User: The target is a DNA-binding MarR family transcriptional regulator from Verrucomicrobiota.

Target sequence: MMPNRRPISKSQYESLAAFRFSLRKFLRFSEEAAGAAGLTPQQHQALLAIKGFPGRDYVTIGELAERLQIKHHSAVGLVDRLVLEKLVQRVASAEDRRCVNIRLTSRGEAVLEELSALHREQLRRIGPELSTLLQGLGQ

Starting nanobody, numbered sequentially: DVQLVESGGGVVQPGGSLRLSCVASGYTSRLFATGWYRQAPGKEREKVAHILLGGFTRYADSAKGRFTISRDESKNTVYLQMNSLRPEDTAAYYCRALDMGGGRTYWGQGTLVTVSS

Computed backbone of the complex, before any changes:
């Protein structure tokens, strides 16, 4: 059973390009929003990765590094800066007191909520188009 | 379009206070972030403080403890209360706003603050 061997149509090229353009615009929007809130793009992504971690709202350094696709050492530095800015805190793990969990502070939750509401609204505006492009290409 | 007009600048002695106002007009219902920047002669423009739509605030280190940013939504106005002013606070102060819908940034014309004896 061979995969689809039809040539890529002009319309499929247009859809791929439009999807990539829309993603690029969304990321640029996200970077500007983070900057307006006083965060680097990576700081914003770290807060979201912590709060949005499946099943809980804290992470270890290793889990954060994996979610952000960065080296463990880089995640340590990122957490240190977020702690200095009072956006996250280190809390001893109840399961293993030698381990440290990274959790948002009330300030971290507040800024993340503002950014997330903004991003949710942007995704509602562009989401139908993106969904259509993905479905057309995924068939 | 959004238009921002600053006011409240002036000449004060060290230790004095000023309250800057930034009045927004036009299509202002979707401003995500509004903030104050300043530029002293020969220096780069720097952020002083900002307030986000939901009320989150942040201050530059040089402003912490002395300056307070606030918003009156009924007047479409953002304030910067500046206390314990120092000569190094002398600058042109600019209001900046970020639009939620497209990432557009708007700047006011600026208001001058001079802190001198």
């Amino acid at each position: 059973m061979m995969p689809n061997r039809r040539p890529i149509s002009k319309s499929q090229y247009e859809s791929l390009a439009a999807f990539r353009f829309s993603l690029r615009k969304f990321l640029r929007f996200s970077e500007e929003a983070a900057g307006a809130a006083g965060l680097t793009p990576q700081q914003h992504q770290a807060l979201l990765a912590i709060k949005g971690f499946p099943g809980r709202d804290y992470v270890t350094i290793g889990e954060l590094a994996e979610r952000l696709q960065i080296k463990h050492h880089s995640a340590v530095g990122l957490v240190d800066r977020l702690v200095l800015e009072k956006l996250v805190q280190r809390v001893a793990s109840a399961e293993d007191r030698r381990c440290v969990n990274i959790r948002l502070t009330s300030r971290g939750e507040a800024v993340l909520e503002e950014l997330s509401a903004l991003h949710r609204e942007q995704l509602r505006r562009i989401g139908p188009e993106l969904s259509t492009l993905l479905q057309g290409l995924g068939q | 379009d959004v238009q921002l007009v600053e006011s409240g600048g002036g000449v004060v002695q060290p230790g004095g206070s000023l309250r800057l106002s930034c009045v927004a007009s036009g299509y202002t219902s979707r401003l995500f972030a509004t903030g104050w920047y300043r530029q002293a002669p020969g220096k780069e423009r720097e952020k002083v403080a900002h307030i986000l739509l939901g009320g989150f605030t942040r201050y530059a280190d040089s402003a912490k403890g002395r300056f307070t940013i606030s918003r009156d939504e009924s007047k479409n106005t953002v304030y910067l209360q500046m206390n314990s002013l120092r000569p190094e606070d002398t600058a042109a102060y600019y209001c900046r706003a970020l639009d939620m819908g497209g990432g557009r940034t708007y700047w006011g014309q600026g208001t001058l603050v001079t802190v001198s004896s």

Advisor: Every structure described here, and every gain, loss or lack of change, is computed rather than measured.

User: What does Ala33Leu do in the binder's CDR1?

Advisor: It is predicted to be strongly deleterious. The binder's alanine only grazes target Ala36, and with leucine no reliable binding mode emerges. There may be too little room for a larger side chain.

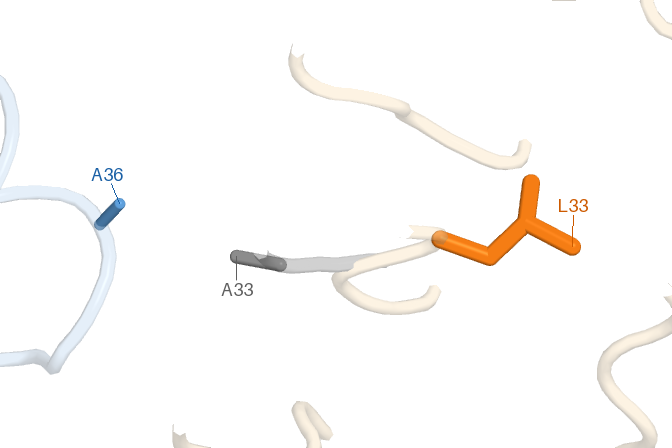
Ala33Leu overlaid on the earlier pose near target Ala36, with the old side chain gray, the new one orange and the target blue. Each close-up shows one of several predicted models, with close polar atoms joined by dashes; the text counts only contacts that most of the models share.

User: And Leu52Arg + Arg58His in CDR2?

Advisor: This design badly underperforms the start in silico. Leu52 rests against target Ala37 and Glu114, while Arg58 hydrogen-bonds to the target's Gly38 backbone and pairs with its Glu85. The variant cannot be placed confidently. Burying a charge at 52 could be responsible, but neither mutation is isolated.

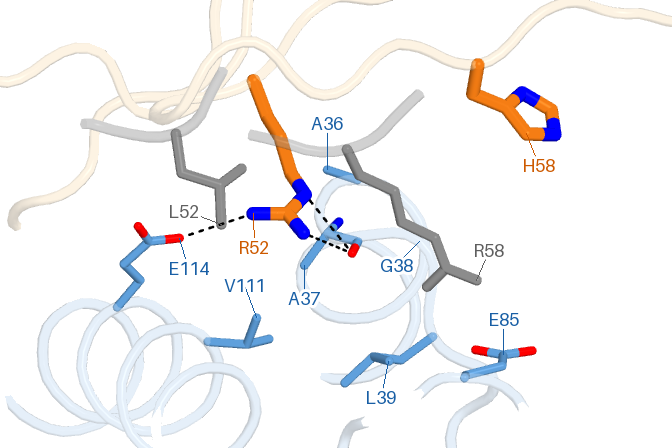
Leu52Arg + Arg58His with target Ala37, Gly38, Glu85 and Glu114.

User: How does Phe56Val fare?

Advisor: It is predicted to be beneficial and becomes the incumbent. In CDR2, Phe56 lies against target Arg107, Ala110, Val111 and Glu114; valine keeps only Ala110 and Glu114, including the backbone hydrogen bond to the latter. Binder Leu98 gains contact with target Glu32 and Ala36, so the smaller residue may let the nanobody settle differently.

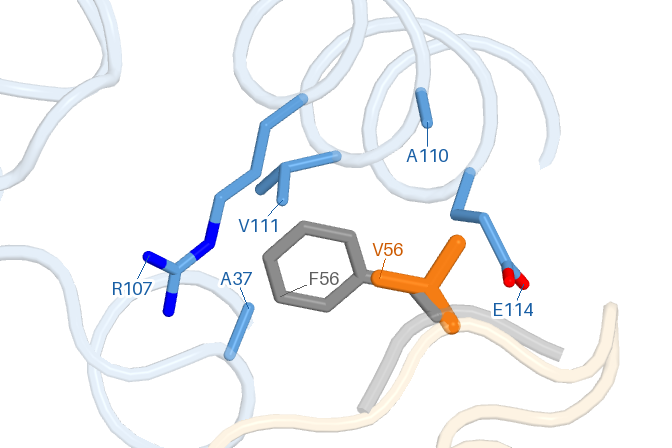
Phe56Val with target Arg107, Ala110, Val111 and Glu114.

User: What about Leu53Tyr + Gly55Asn?

Advisor: The pair is predicted to weaken binding greatly. In the incumbent's CDR2, Leu53 brushes target Glu114 and the Gly55 backbone hydrogen-bonds to it. The variant has no dependable pose, perhaps because this turn needs glycine's flexibility, though tyrosine may contribute.

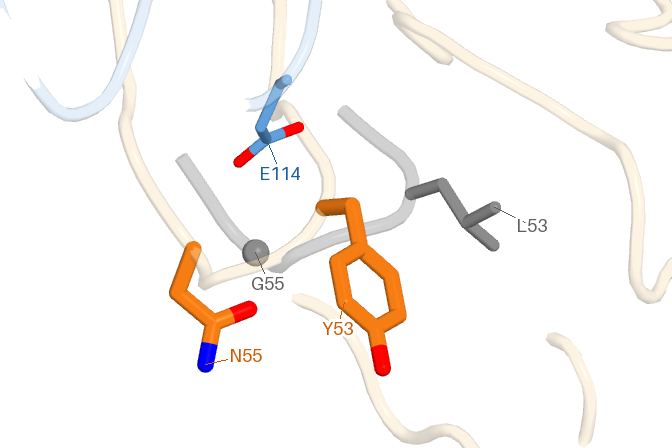
Leu53Tyr + Gly55Asn with target Glu114.

User: What happens with Phe32Met + Gly55Val?

Advisor: It underperforms in silico by a wide margin. Phe32 in CDR1 sits among target Ala33, Glu114, Leu115 and Leu118. Methionine may fill that patch less well, or branched valine may strain the CDR2 turn; either could explain why no convincing complex forms.

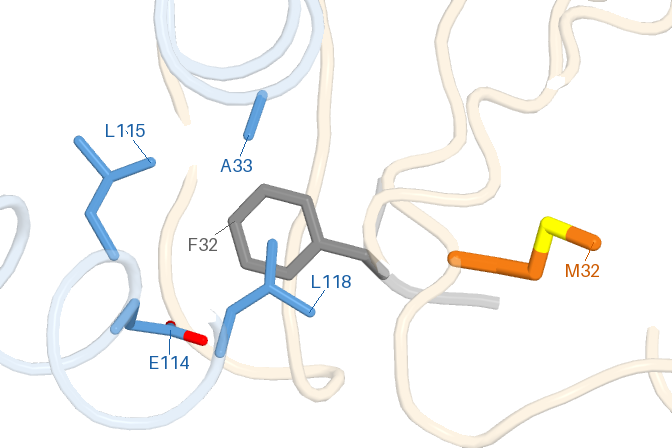
Phe32Met overlaid on the earlier pose, with target Ala33, Glu114, Leu115 and Leu118.

User: And Gly55Tyr alone?

Advisor: It is predicted to be highly deleterious. Where glycine offers its backbone to target Glu114, tyrosine leaves the nanobody without a settled position. A change at 55 is thus enough by itself, plausibly through crowding or backbone strain.

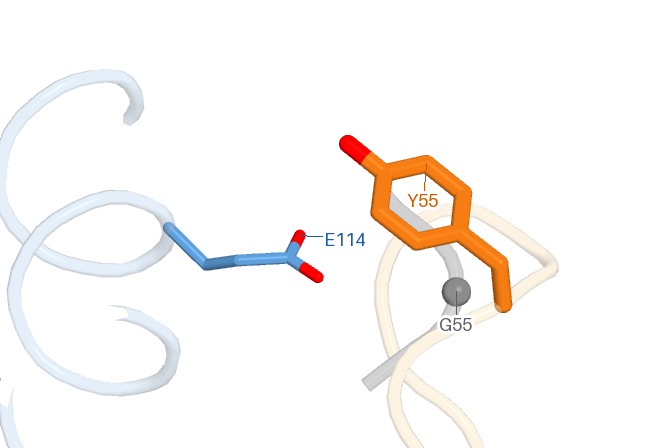
Gly55Tyr overlaid on the earlier pose, with target Glu114.

User: What does Phe32Arg + Leu98Asn do?

Advisor: Binding is predicted to weaken sharply. Phe32 covers the patch around target Leu115 and Leu118, and Leu98 in CDR3 meets target Glu32, Ala33 and Ala36. No trustworthy pose remains. Polar replacements probably suit this largely nonpolar surface poorly, though their effects cannot be separated.

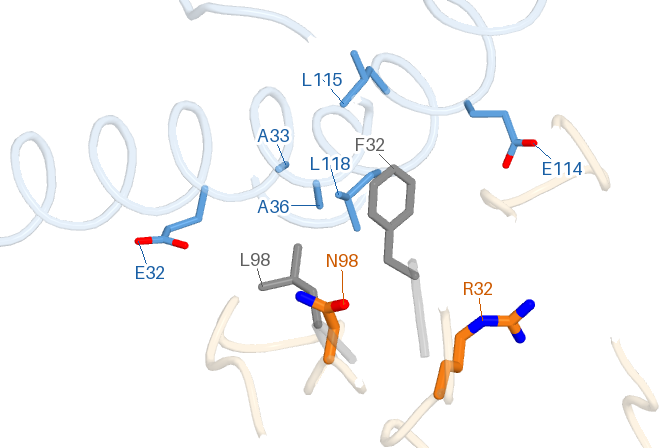
Phe32Arg + Leu98Asn overlaid on the earlier pose, with target Glu32, Ala33, Ala36, Leu115 and Leu118.

User: How about Gly55Asp?

Advisor: It heavily underperforms the incumbent in silico, with no clear docking arrangement. Aspartate would put a negative charge near target Glu114, glycine's hydrogen-bond partner. Since uncharged tyrosine also fares badly, losing glycine is the likelier common cause.

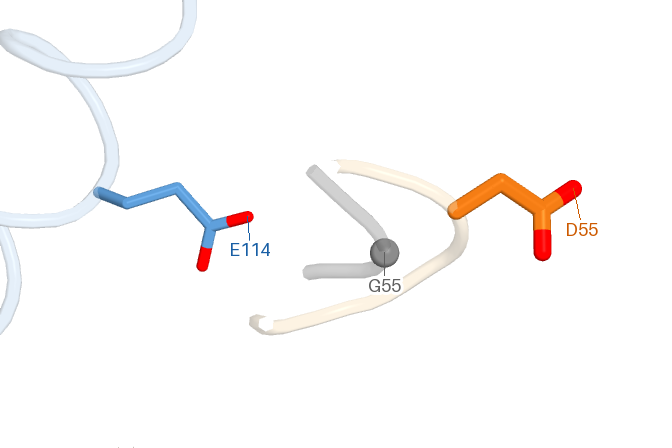
Gly55Asp overlaid on the earlier pose, with target Glu114.

User: What does Gly102Ser do in CDR3?

Advisor: It is predicted to strengthen binding and joins Val56 in the incumbent. Glycine has no persistent target contact, and serine only skims target Gln122 and Arg125. Elsewhere, binder Phe32, Ala33 and Leu52 gain packing, while Gly55 and Val56 lose their backbone bonds to target Glu114. These mixed changes do not clearly explain the gain.

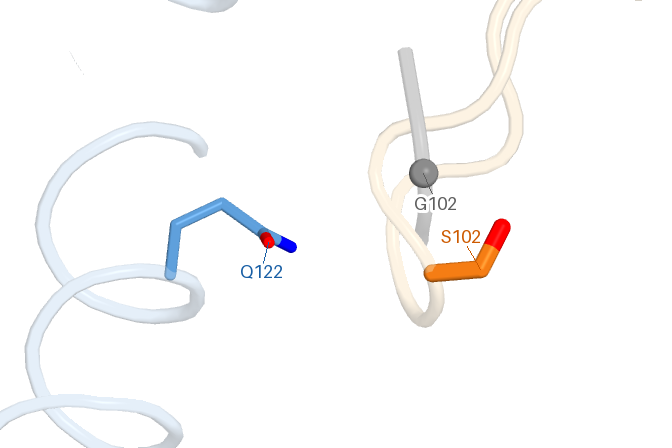
Gly102Ser with target Gln122.

User: And Thr105Tyr?

Advisor: This mutation is predicted to be deleterious. Thr105 in CDR3 hydrogen-bonds to target Glu32; tyrosine bonds to that residue's backbone and leans on target Ala36. Binder Lys47 and His50 lose hydrogen bonds to the target backbone around Ala36, suggesting that the ring displaces useful neighboring interactions.

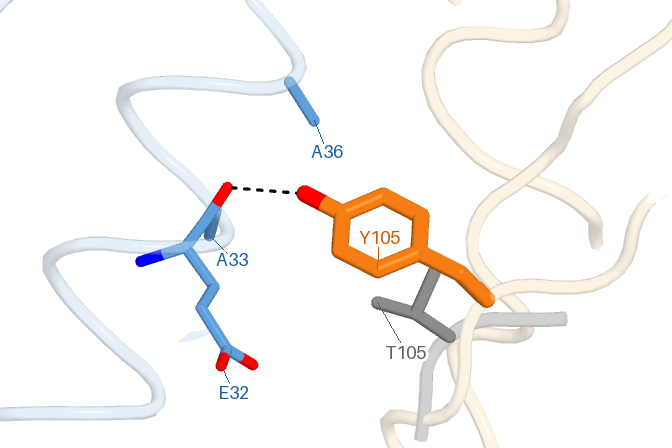
Thr105Tyr with target Glu32, Ala33 and Ala36.

User: What does Gly55Tyr do with Ser102 present?

Advisor: It is again predicted to be strongly deleterious, and no reliable pose appears. Gly55 has no lasting target contact in this incumbent, which suggests that its value lies in loop shape or small size.

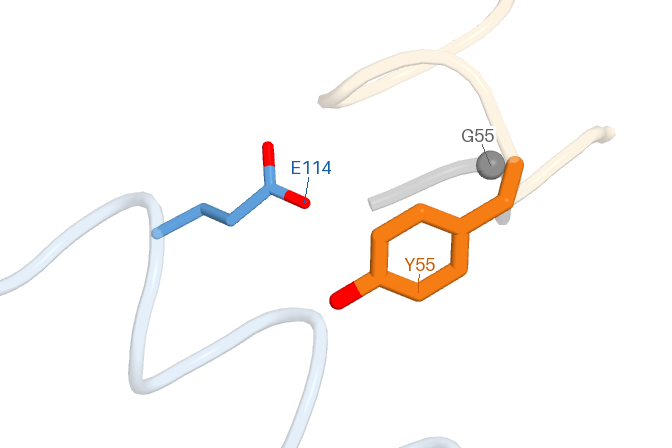
Gly55Tyr overlaid on the earlier pose, beside target Glu114.

User: How does Leu53Arg compare?

Advisor: It is predicted to be neutral, so leucine stays. Arginine keeps the backbone bond to target Glu114 and adds a salt bridge to target Glu121. However, the pose shifts and binder Lys47 loses its bonds to the target backbone, so gains and losses may cancel.

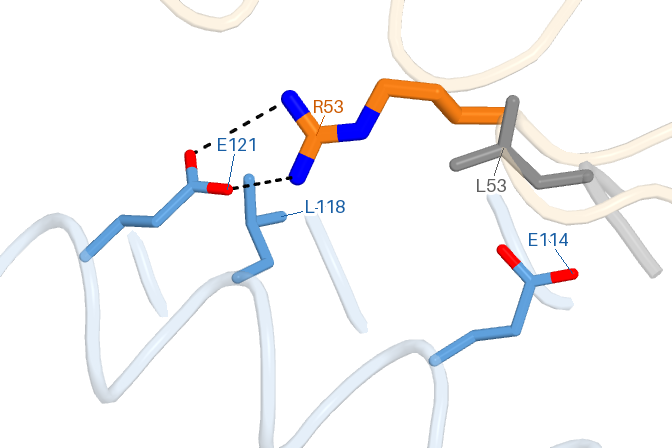
Leu53Arg with target Glu114, Leu118 and Glu121.

User: What about Arg58Asp + Leu98Trp?

Advisor: This design outperforms the incumbent in silico, and both mutations are kept. Position 58 trades a salt bridge with target Glu85 for one with target Arg107. At 98, tryptophan retains leucine's contacts with target Phe29, Ala33 and Leu118 and adds Glu32 and Ala36. Binder Gly55 and Val56 also regain their backbone bonds to target Glu114. The broader ring, the new charge pair or both could account for the gain.

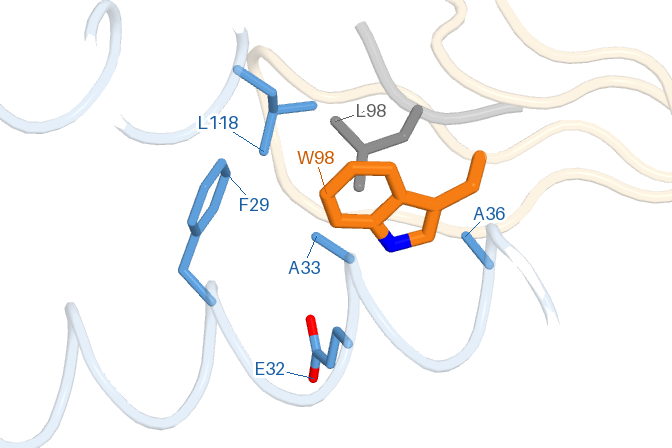
Leu98Trp with target Phe29, Glu32, Ala33, Ala36 and Leu118.

User: And His50Ile in CDR2?

Advisor: Predicted binding is essentially unchanged, and histidine is retained. Both side chains rest on target Ala37, a small nonpolar contact that either seems able to supply.

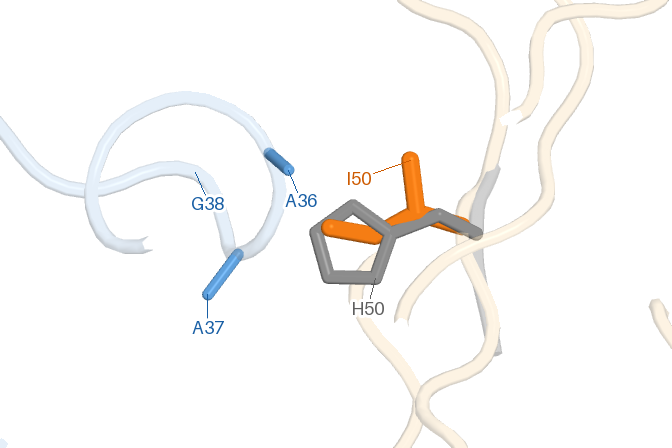
His50Ile with target Ala36, Ala37 and Gly38.

User: What is the effect of Leu52Asp?

Advisor: It is predicted to weaken binding severely. Leucine nestles against target Ala37 and Glu114, whereas aspartate yields no credible complex. Together with the earlier design carrying Arg52, this suggests that the site needs hydrophobic packing and tolerates neither charge.

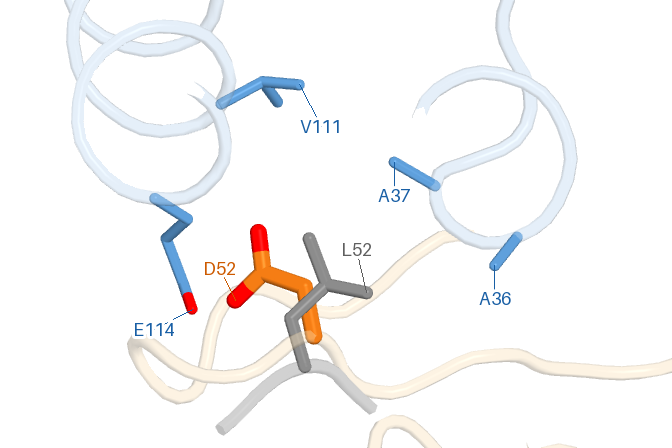
Leu52Asp overlaid on the earlier pose, with target Ala36, Ala37, Val111 and Glu114.

User: How does Gly54Arg fare?

Advisor: It is predicted to be neutral and is not adopted. This CDR2 position keeps its backbone bond to target Glu114, while arginine adds packing there and a salt bridge to target Glu113. Repulsion from nearby target Arg120 may offset those additions.

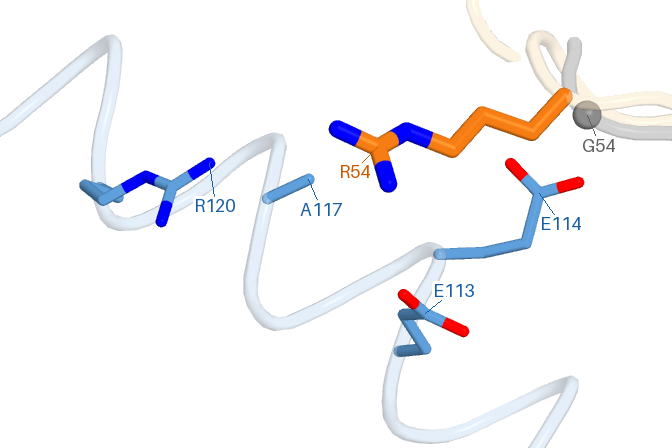
Gly54Arg with target Glu113, Glu114, Ala117 and Arg120.

User: Which design is best overall?

Advisor: The one carrying Phe56Val + Arg58Asp + Leu98Trp + Gly102Ser. It far outperforms the start in silico, and its interface is modelled with confidence.

Its sequence: DVQLVESGGGVVQPGGSLRLSCVASGYTSRLFATGWYRQAPGKEREKVAHILLGGVTDYADSAKGRFTISRDESKNTVYLQMNSLRPEDTAAYYCRAWDMGSGRTYWGQGTLVTVSS

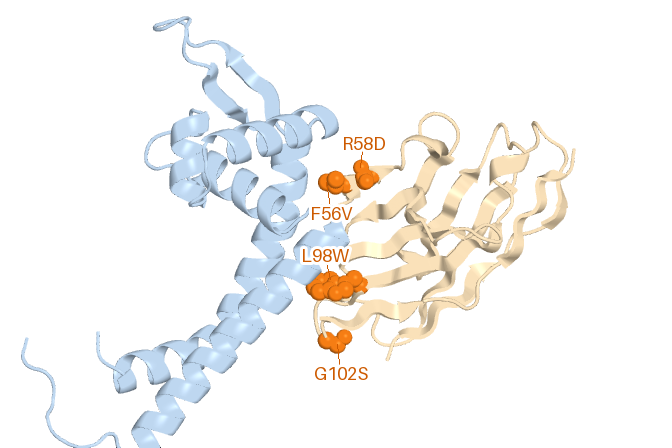
The final complex, with the target pale blue, the binder pale orange and side chains that differ from the start as orange spheres.

User: What does this target want from a binder?

Advisor: The predictions favor hydrophobic side chains against its helices: binder Phe32 on target Leu115 and Leu118, Leu52 on target Ala37, and Trp98 across target Phe29, Ala33, Ala36 and Leu118. They also favor a CDR2 turn whose backbone, from 53 to 56, hydrogen-bonds to target Glu114, with glycine at 55 and compact valine at 56. Binder Asp58 pairs with target Arg107, although its benefit is seen only together with Trp98, and binder Ser102 helps for unclear reasons.

In the binder, isoleucine at 50 and arginine at 53 or 54 are tolerated, but an added salt bridge does not guarantee a gain. The predictions argue against replacing Gly55, placing a charge at 52, adding bulk at 33 or 105, and making 32 and 98 polar together.